# Shaping a minibinder against Vibrio dihydrofolate reductase

The starting design is a 65-residue minibinder that meets its target, dihydrofolate reductase from Vibrio, mainly through its first strand and second helix. All structures and outcomes here are computed, so every change in binding is a prediction and not a measurement.

Target sequence: MIKMIAAISNDLAIGKNNKLLWHIPDDLEWFKSETSGQIIVMGSKTWESLPFRPLPNRRNLVLSRDPNAVFEGAETVSFEQVIELSKDNDVIIIGGGEIYRLFINYAESLLITRVNLSVPDADSFFPEYKDNFKLERVAYKGRCQSSGLIFAIEIYGRQ

Starting binder: MYTLFLELGGKKIVKRLNEEEAKKFLKELKKILKEEFGEEDSEEVKRLLRQVDEMAIFFGVDDDQ

In silico complex, binder last:
């Protein structure tokens, strides 16, 4: 099954390459918890933006049209290979915006952290999702102690 | 094998470490940053501290707090 995990602003902003728009430790722990031991899929720009790579304790897959592209510590995959792999495994899409758009029509579940912030100068966005996904559960609501940012961790299922 | 990317003062530092080396490196770096720059208001130092904390979370590094 294909899942997607993202943290988004009120404007669906997800950030810019290796620049996070916020720092929310509880969201990082959530991300670690939900992806640990799992298969994660990302675009090459997201891979290159990681401040450390591969992400430990999970199978790192990087999507590329070039089967000979090398991402040290990760496996290079095509779109079709991800779809085939998802038939027998949970696969978690972790970004970026192009990769989310590529897989959203195949995703059965969305793990969305909604950050109560507007980011007018963002250049990367999560696709519109509420027409095709129904809120199933709010896993957590909180306030980031250091920044005061209000956020909610929400789980959506395909409708 | 892991590649860690750090930046301070416009200098890029790239470390290639196995898991045990990465844990040790992050533990020592977190300690040093806390002791030498714990009261620092610079956005650059704050950013480095956040990066190190993120890395420590993912590698399962216990803080020595």
């Amino acid at each position: 099954m294909i899942k997607m995990i993202a943290a988004i602003s009120n404007d669906l902003a997800i950030g810019k390459n290796n620049k996070l728009l916020w720092h929310i430790p509880d969201d990082l722990e959530w991300f670690k918890s939900e992806t640990s031991g799992q298969i994660i899929v990302m675009g090459s720009k997201t891979w290159e933006s990681l401040p450390f790579r591969p992400l430990p304790n999970r199978r790192n897959l990087v999507l590329s049209r070039d089967p000979n592209a090398v991402f040290e510590g990760a496996e290079t995959v095509s779109f079709e290979q991800v779809i085939e792999l998802s038939k027998d495994n949970d696969v978690i899409i972790i970004g970026g915006g192009e990769i989310y758009r590529l897989f959203i029509n195949y995703a059965e579940s969305l793990l969305i952290t909604r950050v109560n912030l507007s980011v007018p100068d963002a250049d990367s966005f999560f696709p519109e999702y509420k027409d095709n996904f129904k809120l199933e559960r709010v896993a957590y609501k909180g306030r980031c102690q250091s920044s005061g940012l209000i956020f909610a961790i929400e789980i959506y299922g395909r409708q | 094998m892991y590649t860690l990317f750090l930046e301070l003062g416009g200098k890029k530092i790239v470390k290639r470490l196995n898991e045990e080396e990465a844990k040790k490196f992050l533990k020592e770096l977190k300690k040093i940053l806390k002791e030498e720059f714990g009261e620092e208001d610079s956005e650059e130092v704050k950013r480095l501290l956040r990066q190190v904390d993120e890395m420590a979370i993912f590698f399962g590094v216990d803080d020595d707090q």

The binder's first strand runs along a target loop. Thr3 and Phe5 form backbone hydrogen bonds with the target's Arg53 and Pro51, Tyr2 rests on target Pro54 and Pro56, and Leu4 touches target Phe52. From the second strand, Arg16 makes a salt bridge with target Glu72.

On the binder's second helix, Met55, Phe58 and Phe59 gather around target Phe52, while Arg50 and Glu54 meet target His23. Each step is compared with the current lead, the best design so far.

## The second helix

Step 1. Would Glu54Lys with Phe58Tyr help or hurt the predicted interaction?

Result: Hurt, and the starting design remains the lead. Binder Glu54 hydrogen-bonds to target His23 and touches Leu28, while binder Phe58 nestles among target Phe31, Lys32, Phe52, Pro56 and Arg58. The variant cannot be placed reliably, so its contacts are unknown. Either the reversed charge or a hydroxyl in a largely nonpolar pocket could be responsible.

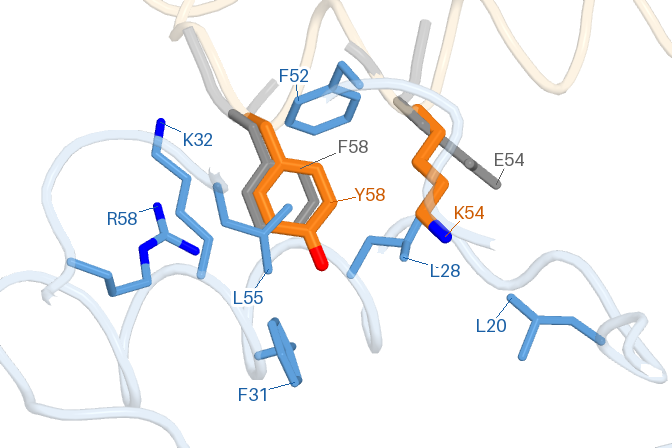
Glu54Lys and Phe58Tyr near target Leu28, Phe31, Lys32 and Phe52, with old side chains gray, new ones orange and target residues blue. Here and below, any dashes link polar atoms that lie close in one sampled model; the description keeps to bonds found in a majority of the models.

Step 2. Is the Arg50Tyr variant predicted to be a stronger binder than the current lead, or a weaker one?

Result: A stronger one, and it becomes the lead. Both side chains lie against target His23, but an aromatic ring may suit the flat histidine better than a flexible, charged arginine. Neighbors adjust too: binder Asp53 now touches and hydrogen-bonds to His23, and binder Glu54 trades its packing on His23 for target Phe52.

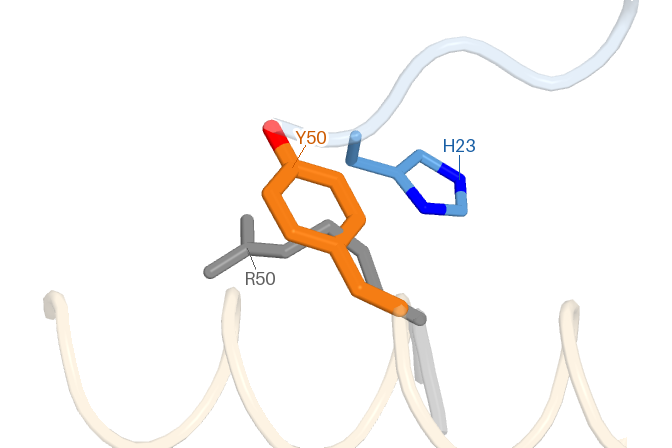
Arg50Tyr beside target His23.

Step 3. What is the computed verdict on Met55Phe with Phe58Gln?

Result: Detrimental, so both are dropped. Binder Phe55 keeps methionine's contacts with target Pro51 and Phe52 and adds Leu50 and Leu55. Binder Gln58 hydrogen-bonds to target Arg58 and the Leu28 backbone, but gives up the ring's packing on Phe31, Lys32, Phe52 and Leu55. The new polar bonds may not repay that loss, though the pair cannot be separated.

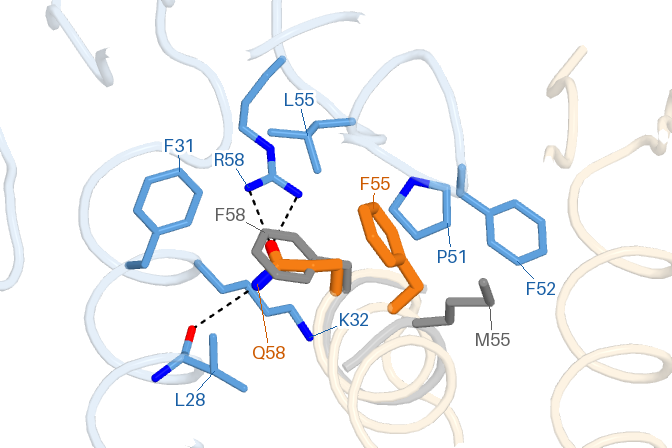
Met55Phe and Phe58Gln among target Leu28, Phe31, Pro51, Phe52 and Arg58.

Step 4. Should the Tyr50Met variant be expected to bind worse than the current lead?

Result: Yes, worse, so Tyr50 stays. Methionine still touches target His23, and the contacts alone do not explain the drop. Since tyrosine outperforms both arginine and methionine, its rigid, flat ring is plausibly what matters.

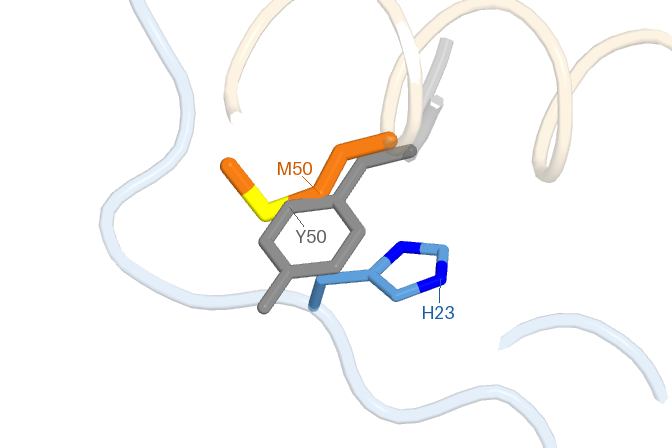
Tyr50Met beside target His23.

## The first strand and the interface rim

Step 5. What would you expect Tyr2Gly with Thr3Tyr to do to binding, if anything?

Result: Weaken it, by the prediction, and neither is kept. Binder Tyr2 covers target Pro54 and Pro56, whereas glycine only grazes the loop. Binder Tyr3 retains the backbone bond to target Arg53 and adds packing and a hydrogen bond with Glu72. Meanwhile, binder Glu54 and Phe58 lose touch with target Phe52, suggesting that changes on the strand can unsettle the helix.

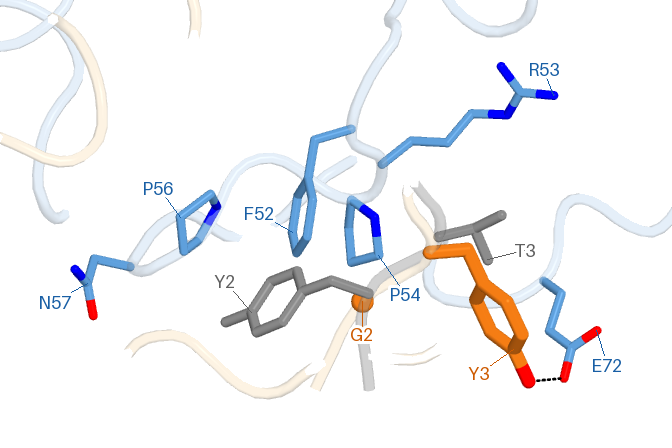
Tyr2Gly and Thr3Tyr near target Arg53, Pro54, Pro56 and Glu72.

Step 6. Is the target predicted to be held less tightly after Gly60Glu?

Result: No, about as tightly, and the lead stands. In a binder loop, Gly60 only brushes target Lys32, while glutamate packs against it and forms a salt bridge. However, binder Asp53 loses its contacts with target His23. The changes may cancel, and salt bridges exposed to water often add little.

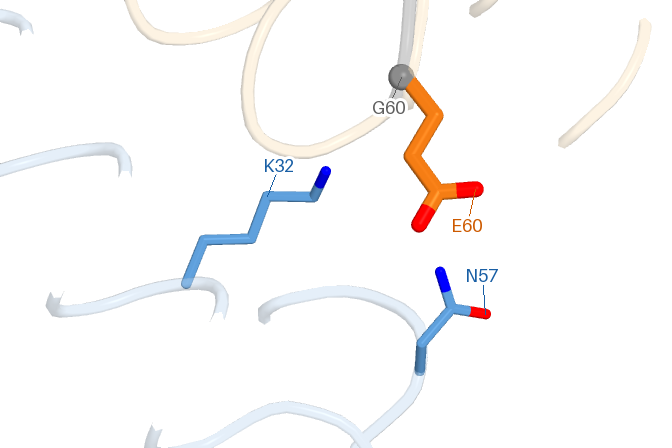
Gly60Glu near target Lys32 and Asn57.

Step 7. Would Tyr2Thr with Gln51Ser help or hurt in the model?

Result: Neither, really, so the lead is unchanged. Binder Thr2 replaces the ring's packing on target Pro54 and Pro56 with contacts to Phe52 and Arg53 and a hydrogen bond to the Pro54 backbone. Binder Ser51 hardly reaches target Pro51, which glutamine packs against, and binder Tyr50 gains target Leu20. Threonine may offer another way to hold this loop.

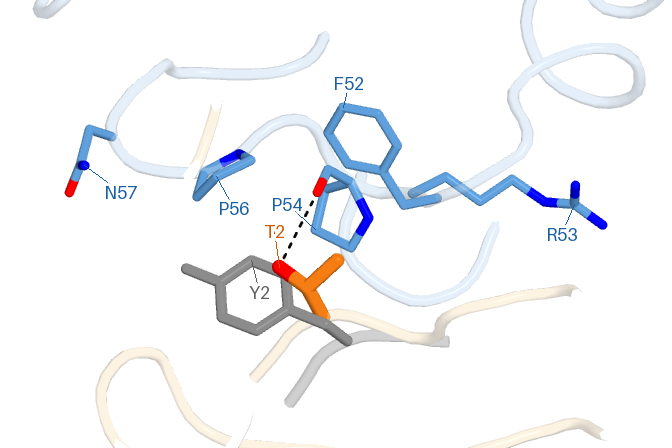
Tyr2Thr near target Phe52, Arg53, Pro54 and Pro56.

Step 8. Which better describes the Ile57Trp variant, a stronger predicted binder or a weaker one?

Result: A far weaker one, and it is discarded. Binder Ile57 lies against Leu28 and Glu29 on a target helix, and its backbone hydrogen-bonds to target Lys32. With tryptophan, no dependable arrangement emerges. The large double ring may not fit where the two helices meet.

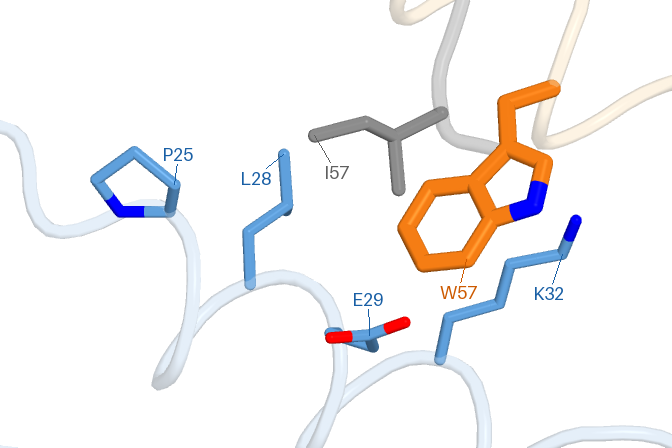
Ile57Trp near target Pro25, Leu28, Glu29 and Lys32.

Step 9. What is the computed verdict on Glu19Leu?

Result: Neutral, and it is not carried forward. Glu19, on the binder's first helix, only skims target Asn57, and leucine makes no lasting contact. A nonpolar side chain presumably gains little with nothing to pack against.

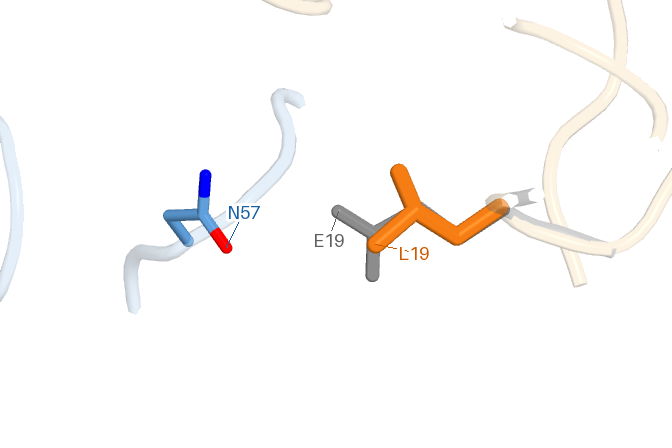
Glu19Leu near target Asn57.

Step 10. Should we expect Tyr2Asp to bind worse than the current lead?

Result: Yes, far worse, so Tyr2 stays. The binder's ring no longer covers target Pro54 and Pro56, and the complex becomes uncertain. Because uncharged threonine is tolerated in step 7, albeit with a second mutation, losing the ring may not be the whole cause. A carboxylate is probably costly to bury against prolines.

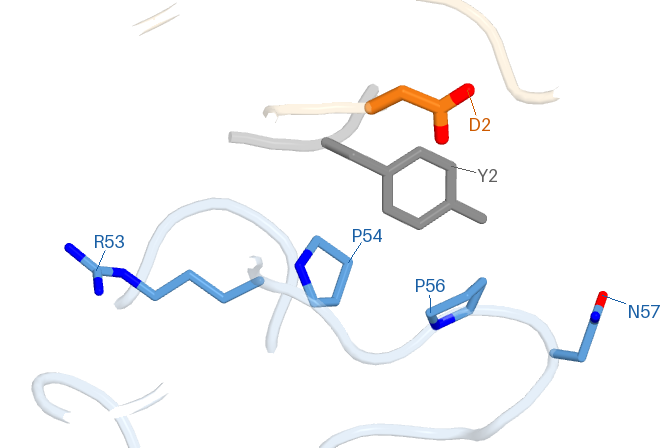
Tyr2Asp near target Arg53, Pro54 and Pro56.

Step 11. What would you expect from Tyr2Leu with Ile57Lys?

Result: Much weaker predicted binding, and both are dropped. The variant has no trustworthy placement, so it is unclear what replaces Tyr2 on the target's prolines or Ile57 on target Leu28 and Glu29. Lysine might pair with Glu29, but it also brings positive charge near target Lys32. Neither mutation can be blamed alone.

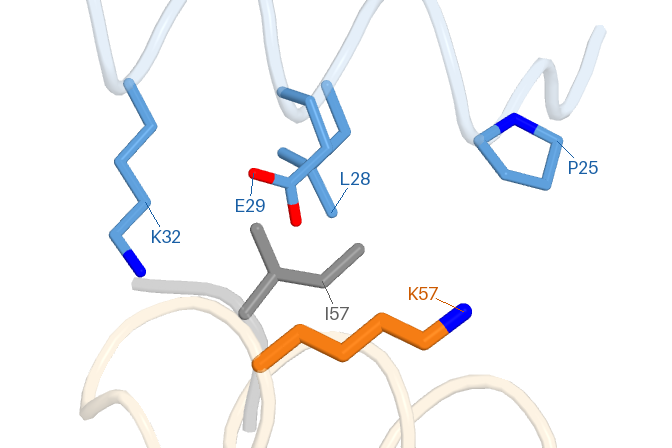
Ile57Lys near target Pro25, Leu28, Glu29 and Lys32.

## Around the target's Pro51 and Phe52

Step 12. Is the target predicted to be bound less tightly after Gln51Met?

Result: No, about equally, and the lead stands. Binder Gln51 and its replacement both rest on target Pro51. Exchanging a polar tip for a nonpolar one of similar length seems to matter little here.

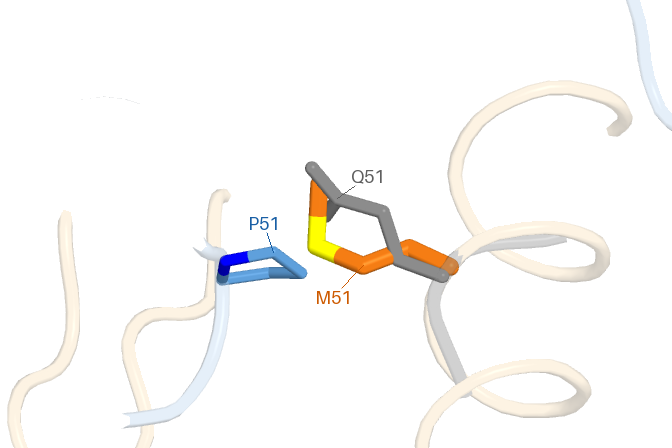
Gln51Met beside target Pro51.

Step 13. Would Lys15Leu with Gln51Ile help or hurt predicted binding?

Result: Help, and both enter the lead. Binder position 15, on the second strand, has no sustained target contact before or after. Binder Ile51 touches target Pro51, as glutamine does, so the contacts do not explain the gain. A better fit on the proline or an effect within the binder is possible.

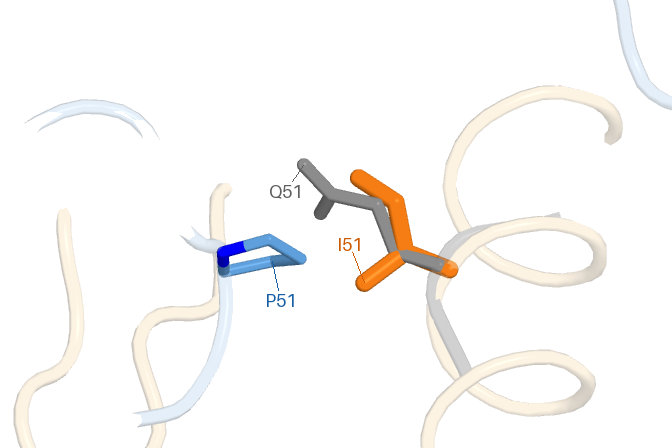
Gln51Ile beside target Pro51.

Step 14. Does Tyr2Val with Phe58Leu give a stronger or weaker predicted binder?

Result: A weaker one, so neither is kept. Binder Val2 touches target Phe52 in place of Pro54 and Pro56. Binder Leu58 still packs on target Phe31, Lys32 and Phe52, and has a backbone hydrogen bond with Arg58, but no longer reaches Leu55 or Pro56. Binder Glu54 also leaves Phe52. The smaller side chains together appear to cover the target loop less well.

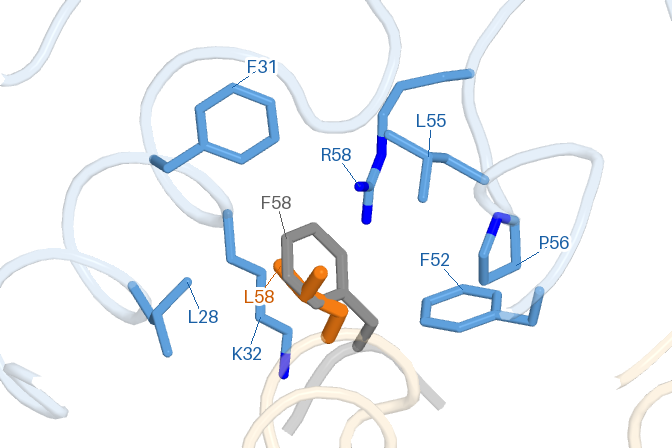
Phe58Leu among target Phe31, Lys32, Phe52, Leu55, Pro56 and Arg58.

Step 15. What is the computed verdict on Thr3Tyr with Met55Tyr?

Result: Strongly detrimental, and the lead is unchanged. Binder Tyr3 again reaches target Glu72, but binder Arg16 loses its salt bridge there. Binder Tyr55 keeps target Pro51 and Phe52, adding Leu55 and a hydrogen bond to the Phe52 backbone. Phe52 itself changes partners, losing binder Glu54 and Phe58 and gaining Tyr2, Ala22 and Leu26. The added bulk may push the interface out of its preferred fit.

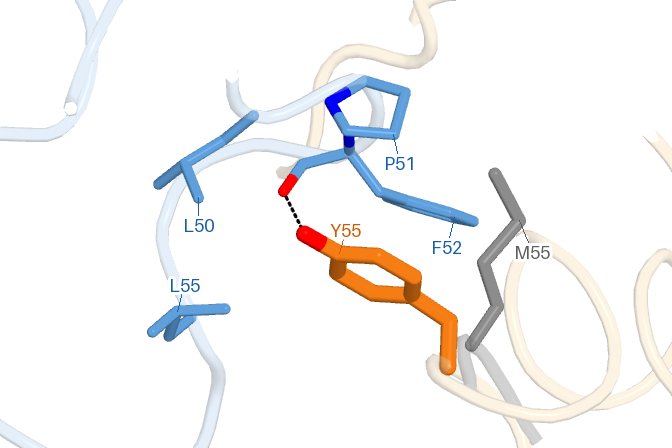
Met55Tyr among target Leu50, Pro51, Phe52 and Leu55.

Step 16. Should Glu54Met be expected to bind worse than the current lead?

Result: No, it is predicted to bind better and takes the lead. Binder Glu54 sits against nonpolar target Leu28 and Phe52, whereas methionine packs on Pro51 and Phe52. Binder Tyr50 gains target Leu28 and binder Ile57 gains Lys32, although binder Met55 leaves Pro51. Removing a charge from these greasy surroundings probably explains the improvement.

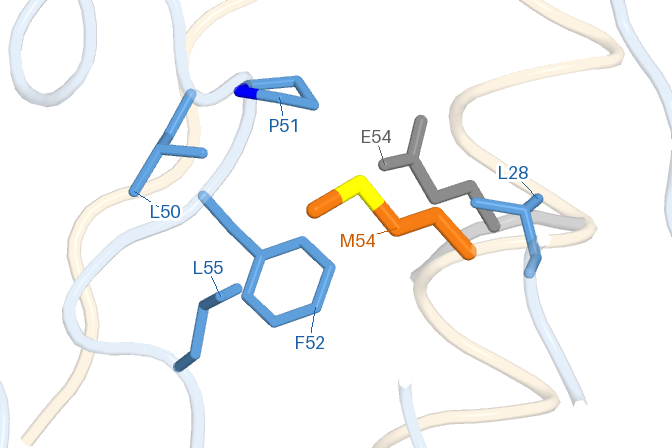
Glu54Met near target Leu28, Pro51 and Phe52.

Step 17. What would you expect Glu40Asp with Ile51Ala to do to binding?

Result: Strengthen it, according to the model, and both are kept. Binder position 40 lies in a loop and has no persistent target contact with either residue. Binder Ala51 still touches target Pro51, while binder Met54 gains Leu28 and Met55 regains Pro51. The small side chain may let the helix settle, but its contribution is not isolated.

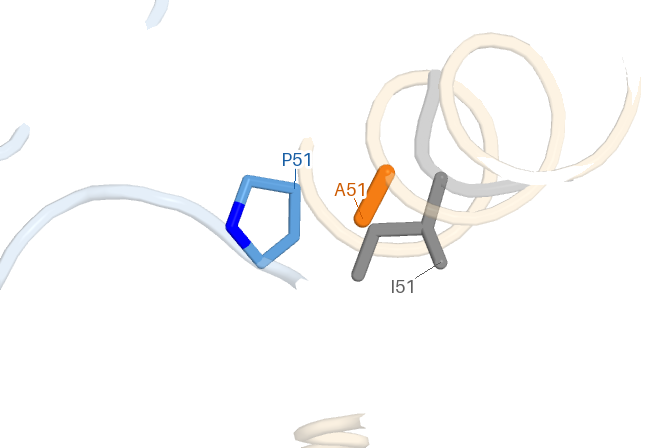
Ile51Ala beside target Pro51.

## The whole interface

The best design overall carries Lys15Leu, Glu40Asp, Arg50Tyr, Gln51Ala and Glu54Met. It is predicted to bind far better than the start, with a confidently modelled interface.

Final binder: MYTLFLELGGKKIVLRLNEEEAKKFLKELKKILKEEFGEDDSEEVKRLLYAVDMMAIFFGVDDDQ

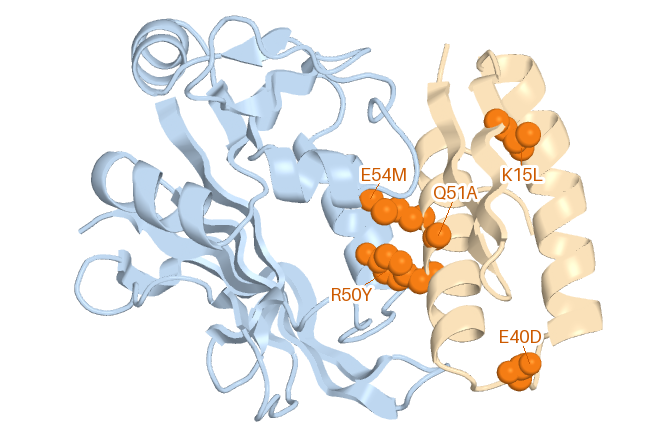
The final complex, with the target pale blue, the binder pale orange and side chains that differ from the start as orange spheres.

## What the predictions favor

The predictions favor a nonpolar cluster around target Phe52, formed by binder Leu4, Met54, Met55, Phe58 and Phe59. Methionine at 54 is supported by a single mutation. The case for keeping Met55 and Phe58 is less direct: aromatic replacements at 55, and tyrosine, glutamine or leucine at 58, all fare worse, but only in pairs.

Along the helix, they favor tyrosine at binder position 50, which finally touches target Leu20, His23 and Leu28, with binder Asp53 bonding to His23. Position 57 suits the compact, nonpolar isoleucine; avoid tryptophan and be wary of lysine. Position 51 accepts varied side chains, and alanine is enough.

On the strands, the favored design keeps the backbone pairing of binder Thr3 and Phe5, the Arg16 salt bridge to target Glu72, and Tyr2 over the target's prolines. Threonine may serve at position 2, but aspartate should be avoided, and both variants with tyrosine at position 3 fare worse. Extra contacts alone are a poor guide, since new hydrogen bonds and salt bridges bring no predicted gain in the variants that lose packing elsewhere.